Nanobody design against a YCII-related domain-containing protein

Target, from Actinomycetes bacterium: MRDAKTVALVLRGHAWRDELTMREQAEIGGHLGLMVRLSREGVIEAAGPFSLPDERLEGDALGFILFADADLETATQALEDDPARAAGTVAYKVLPWYR

Starting nanobody, numbered sequentially along the chain: QVQLVESGGGLVQAGGSLRLSCAVSGRIDSSYRIGWFRQAPGKEREFVAGILLLYDFGYVADSAKGRFTISRDNAKNSVYLQMDSLKPEDTALYYCAAGRFQGFVGPETPSRFDYWGQGTQVTVSS

Predicted structure:
Amino acid sequence: MRDAKTVALVLRGHAWRDELTMREQAEIGGHLGLMVRLSREGVIEAAGPFSLPDERLEGDALGFILFADADLETATQALEDDPARAAGTVAYKVLPWYR
Amino acid sequence: QVQLVESGGGLVQAGGSLRLSCAVSGRIDSSYRIGWFRQAPGKEREFVAGILLLYDFGYVADSAKGRFTISRDNAKNSVYLQMDSLKPEDTALYYCAAGRFQGFVGPETPSRFDYWGQGTQVTVSS
């Protein structure tokens, strides 16, 4: 079996408002705050959006997170504090990524 | 090329407020992060606050939470650090810095910033 990294797709949640840009969605500031904290703590190796903040999202995926060393369970726990997840603005799909 | 000029430093009593300004000149686009660092004598430069231009999103270090706010004036191409409830331990030389934001890839260390101002002194007396 090849080595795997843990990744997460950041997806539109049930409360996502299609008429609004990414910047305008509820609790996006809280999501960015979590990304800052996890990056500073070394929990995530990289994260970034698939679209610019002033664009409307036409698909389901907003962005991608690469975890440094977390397994799937630990990564899922790290994302549970996301205010945007709690508000239903975003959802996460945590996956293994084989290189 | 990017140039940064800080202003607004000075002497203030503990509990007081100051507003620092960072005038940004040259070509800077939404790919940049603007940050404030400070350096007390005998200490390393430490991150104080940053603003991600791509998201228009400001954030502060834990030591500054609830006391400092970072903001931007797009029309004047300037970044401000509002410092409230100042303490003697906030005494330092404050620097404005700019670097390309390459995603959430680790802590805000000085090495992630390519352009630096000359600094403005903040002195908080008891």

All structures and all effects on binding were computed, not measured.

1. Next to the starting design, the F57W variant was predicted to bind better. In CDR2, F57 had rested against G29, L32 and G33 of a target helix. The larger tryptophan kept these and reached V36, probably because glycines leave room for a broad, flat ring. Binder V60 and D62 also gained a backbone hydrogen bond and a salt bridge, respectively, to target R40. This variant became the running best.

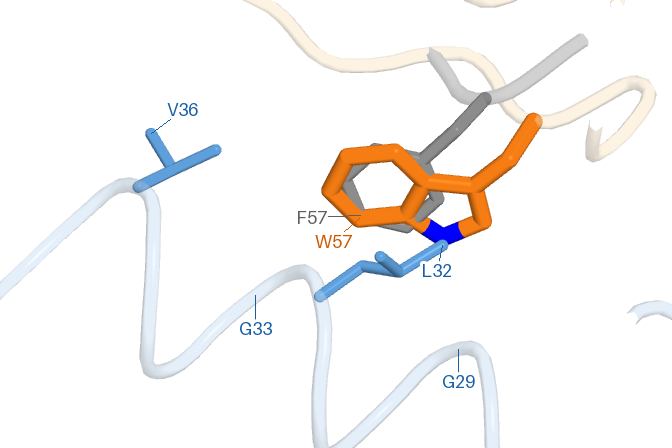
F57W, with the old side chain in gray, the new one in orange and target G29, L32, G33 and V36 in blue. In every panel, a dashed line is a polar contact in that particular model; the description keeps to bonds found in a majority of the models.

2. The binder with Y59R was predicted to underperform the running best. The CDR2 tyrosine had covered target V36, whereas arginine found no lasting partner, perhaps because a charged, flexible chain suits that nonpolar spot poorly. The binder shifted, and its D56 and V60 lost contact with target R23 and R40, respectively.

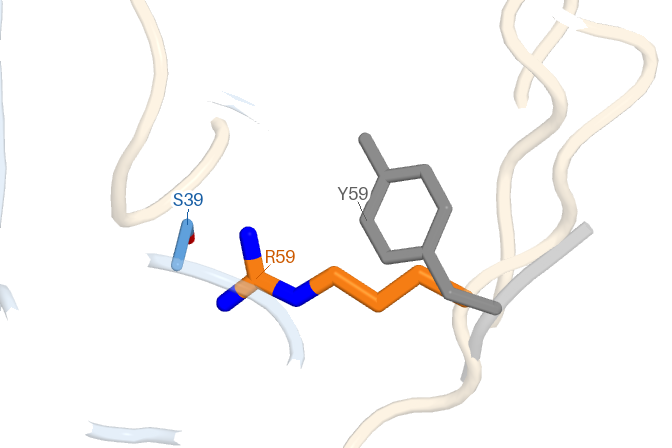
Y59R near target S39, with the old binder superposed on the new pose.

3. The F104Y variant was expected to bind far less tightly than the running best. In CDR3, F104 had nestled among target L32, M35, V36 and A47, hydrogen bonding to A47 backbone to backbone. The variant could not be placed reliably on the target. A plausible cause was the cost of burying a hydroxyl among nonpolar side chains.

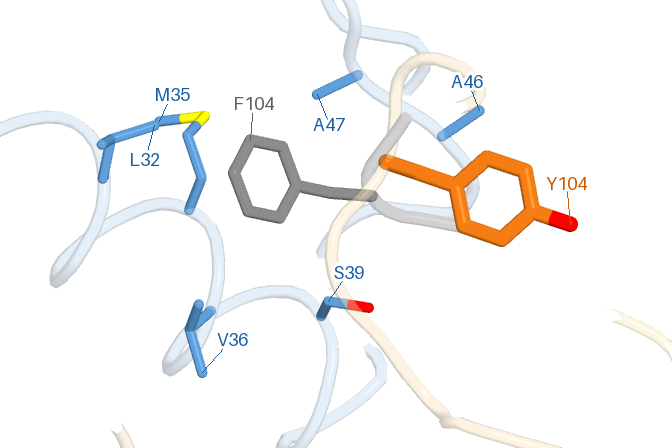
F104Y with target L32, M35, V36 and A47.

4. Next to the running best, the W57F+Q102L variant bound worse in the prediction. Returning to phenylalanine gave up target V36, while CDR3 position 102 made no stable contact as either residue. Other contacts rearranged, including loss of the bond from binder V60 to target R40. Step 1 pointed to the reversion as the cause, although Q102L was not tested alone.

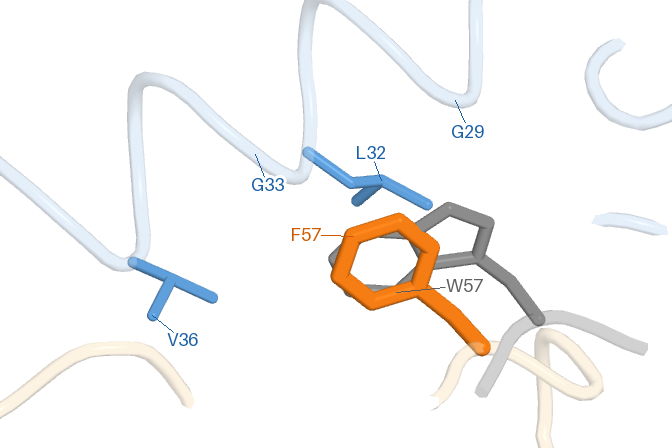
W57F with target G29, L32, G33 and V36.

5. The binder with F104M was predicted to underperform the running best by a wide margin. No dependable binding arrangement emerged. Methionine is nonpolar but flexible, which suggested that the patch around target L32, M35 and V36 needed the shape of the phenyl ring as well as its hydrophobicity.

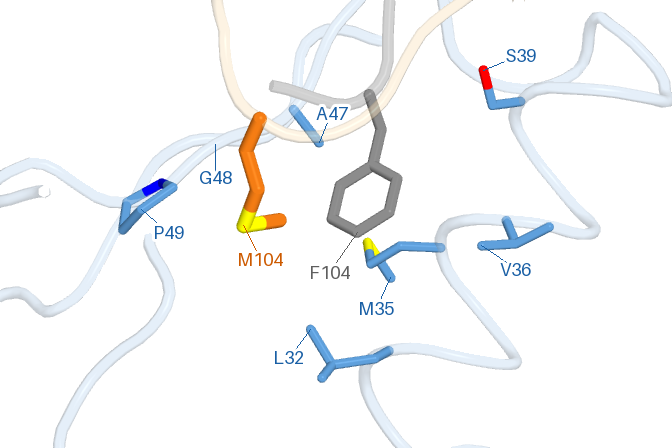
F104M superposed on the earlier pose, with target L32, M35, V36 and A47.

6. The Y55W+F101W variant was expected to bind more tightly than the running best. In CDR2, Y55 had touched target M22 and L32, and tryptophan extended this to R23, I28, P49 and P53. CDR3 position 101 had no persistent contact before or after. Binder V105 gained a backbone hydrogen bond to target S39, while F104 lost its bond to target A47. The wider reach of W55 was a likely contributor, but the mutations were not separated. Both were carried forward.

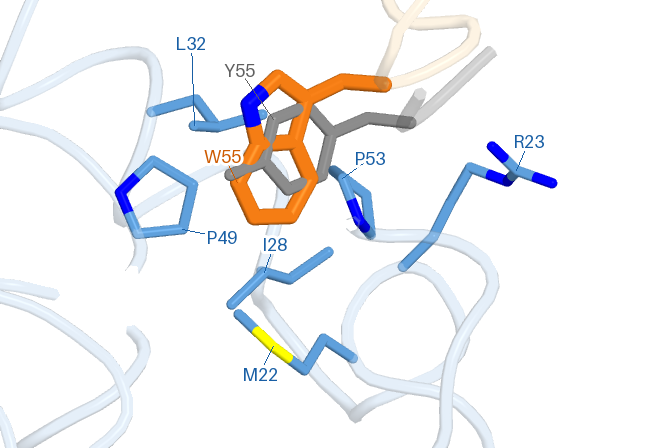
Y55W with target M22, R23, I28, L32, P49 and P53.

7. Next to the running best, the V105I variant was computed to bind worse. The CDR3 valine had sat against target A46, with a backbone hydrogen bond to S39. Isoleucine only grazed S39, E45 and A46, suggesting little room for an extra carbon beside the target strand.

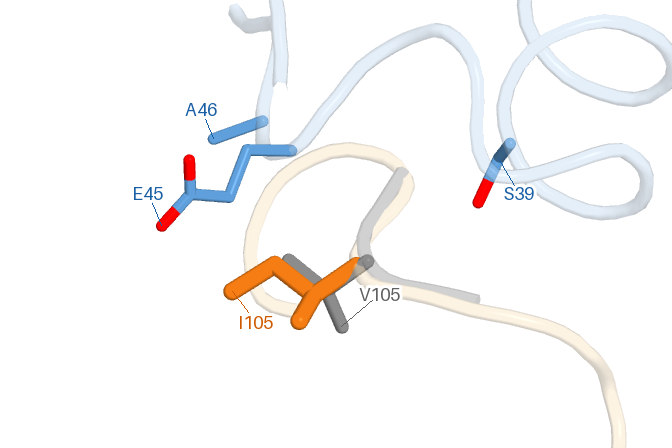
V105I with target S39, E45 and A46.

8. The binder with F104M+V105I was predicted to underperform the running best. M104 left the phenylalanine's hydrophobic site and merely brushed target E45 and A46. I105 kept the backbone bond to target S39 and leaned on S39 and A47. Each mutation had been unfavorable alone, and the contacts did not explain why this drop was milder than in step 5.

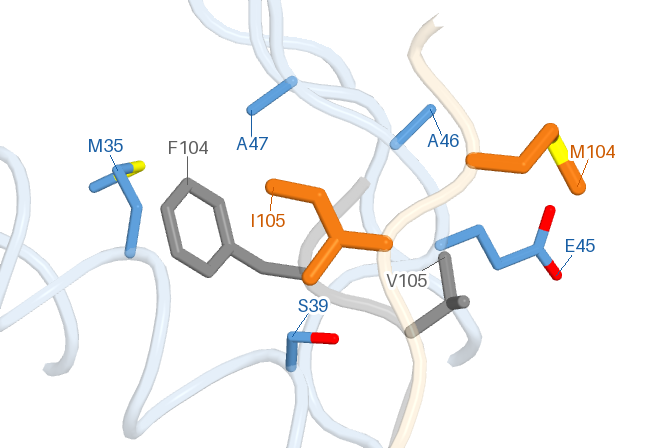
F104M+V105I with target M35, S39, E45, A46 and A47, the old binder superposed on the new pose.

9. The W55F variant was expected to bind less tightly than the running best. The smaller ring retained target M22, R23, I28 and L32 but no longer reached P49 or P53, so spanning this surface seemed to take tryptophan. Binder V105 and E108 lost their bonds to target S39 and R40. New contacts from binder W101 and F104 evidently did not compensate.

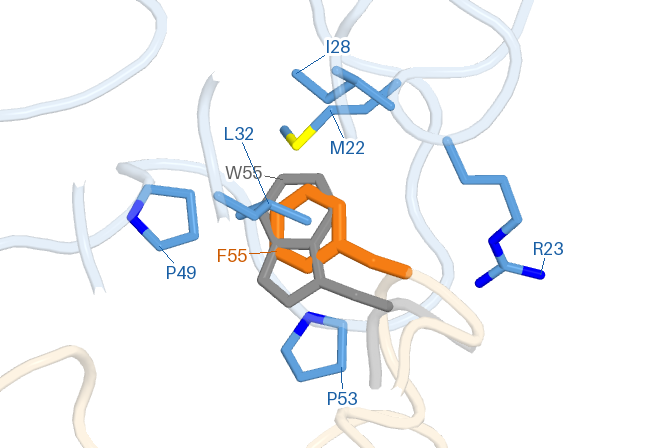
W55F with target M22, R23, I28, L32, P49 and P53.

10. Next to the running best, the L54F variant was predicted to bind about equally well. This CDR2 residue kept its backbone hydrogen bond to target R23 and its contact with P53, and added L52. The extra nonpolar surface brought no clear benefit, so L54 stayed.

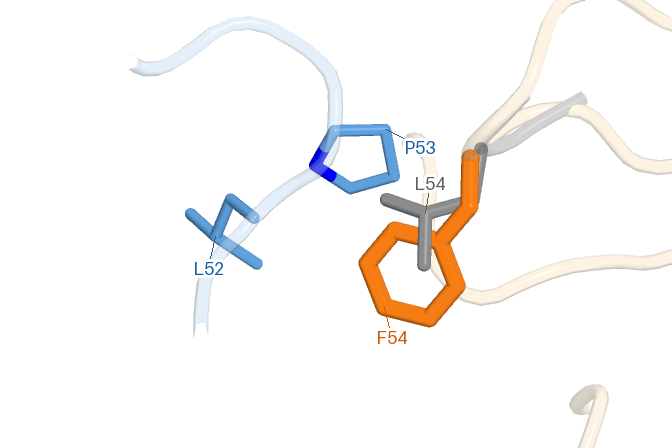
L54F with target L52 and P53.

11. The binder with P107Y underperformed the running best in predicted binding. Both residues only skimmed target S39 and R40, so the contacts did not explain the loss. Proline restricts the backbone and may have helped shape CDR3.

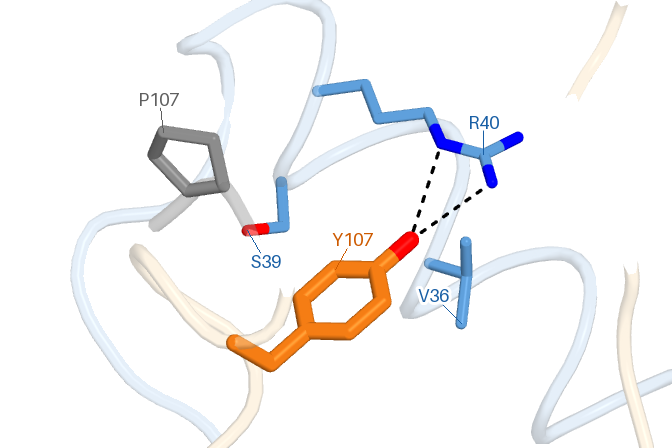
P107Y with target V36, S39 and R40, the old binder superposed on the new pose.

12. The W55D+F104W variant was expected to bind far less tightly than the running best. The modelled complex was too uncertain to assign contacts. Aspartate put a small, charged group where W55 had covered a largely nonpolar surface, and tryptophan may have overfilled the site by target M35 and V36. Either could have been responsible.

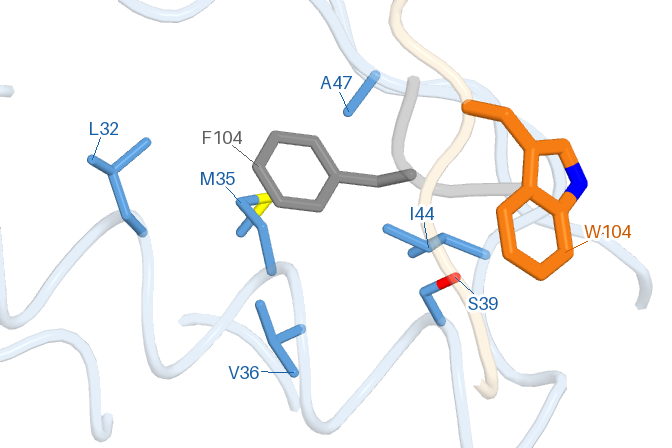
F104W superposed on the earlier pose, with target L32, M35, V36 and A47.

13. Next to the running best, the W55Y+W57S variant was predicted to bind far worse. It settled into no reliable position. Both CDR2 tryptophans had lain against target L32 and its surroundings, and shrinking them together probably removed too much hydrophobic cover.

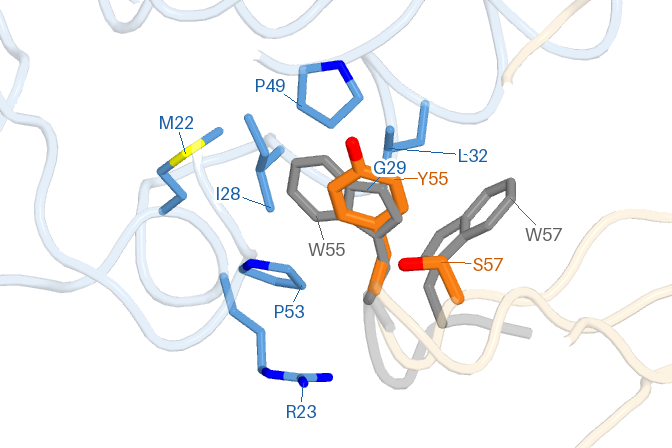
W55Y+W57S with target M22, R23, I28, G29, L32, P49 and P53.

14. The binder with D56E+E108R was predicted to fall far short of the running best. Its placement on the target was uncertain. D56 in CDR2 had only lightly touched target R23, while E108 in CDR3 had formed a salt bridge with target R40. Repulsion between the arginines at binder 108 and target 40 was a plausible cause, but D56E could not be excluded.

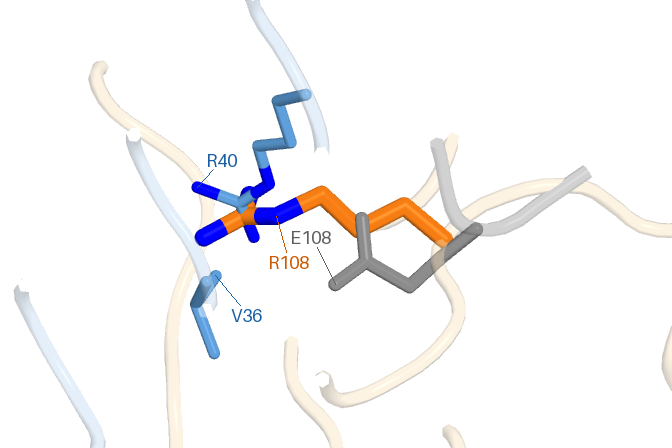
E108R superposed on the earlier pose, with target V36 and R40.

15. The G106L variant was expected to bind much less tightly than the running best. The CDR3 glycine had made a backbone hydrogen bond to target S39, whereas leucine had only glancing contact with S39 and E45. A side chain here probably kept the loop from approaching the helix closely.

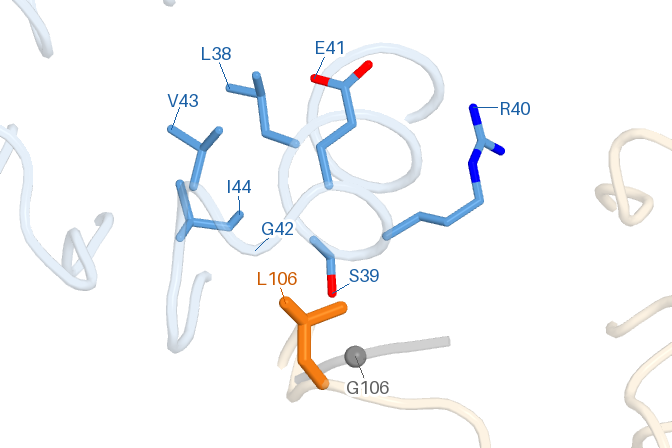
G106L with the target stretch from L38 to I44.

16. Next to the running best, the R33Q variant was predicted to bind far better. Neither residue at this CDR1 position made sustained target contact. Elsewhere, binder W101 reached target P49 and F104 regained its backbone bond to target A47, while W55 lost target I28 and V105 lost its bond to target S39. The same gains had appeared without benefit in step 10, so the contacts did not explain the result. Removing a long, charged side chain may have helped the loops settle. R33Q was kept.

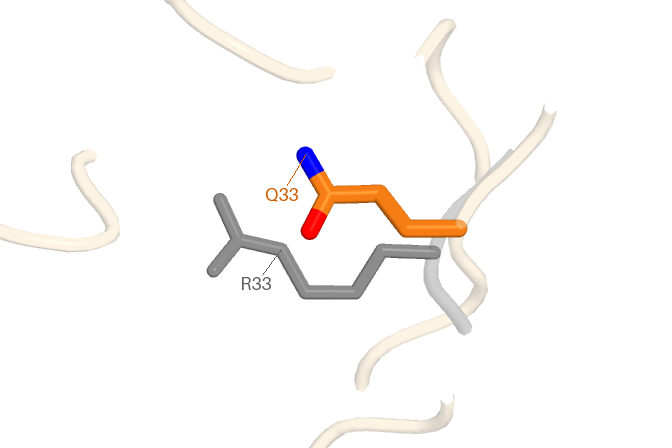
R33Q, with no target residue near enough to be drawn.

The best design overall was R33Q+Y55W+F57W+F101W, with a confidently modelled interface and far better predicted binding than the start: QVQLVESGGGLVQAGGSLRLSCAVSGRIDSSYQIGWFRQAPGKEREFVAGILLLWDWGYVADSAKGRFTISRDNAKNSVYLQMDSLKPEDTALYYCAAGRWQGFVGPETPSRFDYWGQGTQVTVSS

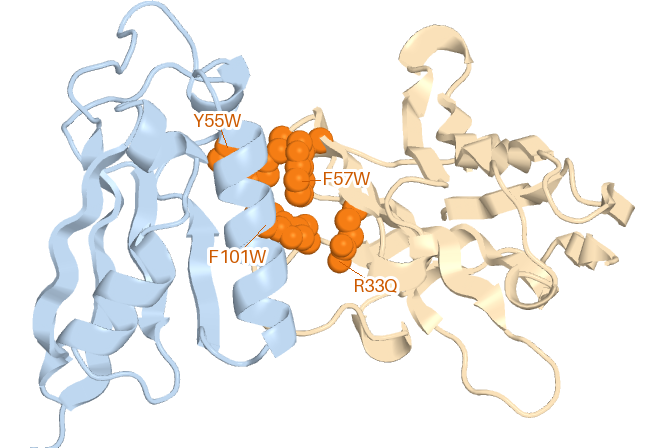
The final complex, with the target in pale blue, the binder in pale orange and the side chains that differ from the start as orange spheres.

The predictions favored broad aromatic cover from CDR2, with tryptophan at 55 spanning target M22, L32, P49 and P53, tryptophan at 57 over the helix at G29 and G33, and tyrosine at 59 on target V36. Binder position 54 accepted leucine or phenylalanine. In CDR3, they favored phenylalanine at 104 among target L32, M35, V36 and A47, followed by a compact V105, G106 and P107 beside target A46 and S39. Acidic binder residues D62 and E108 paired with target R40, and glutamine was strongly preferred to arginine at binder position 33, outside the contact surface.

The predictions argued against smaller side chains at binder positions 55 and 57, arginine at 59, a hydroxyl or a flexible chain at 104, and added bulk at 105 to 107. Tryptophan at 104 and a positive charge at 108 also looked risky, although each was tried only alongside another mutation.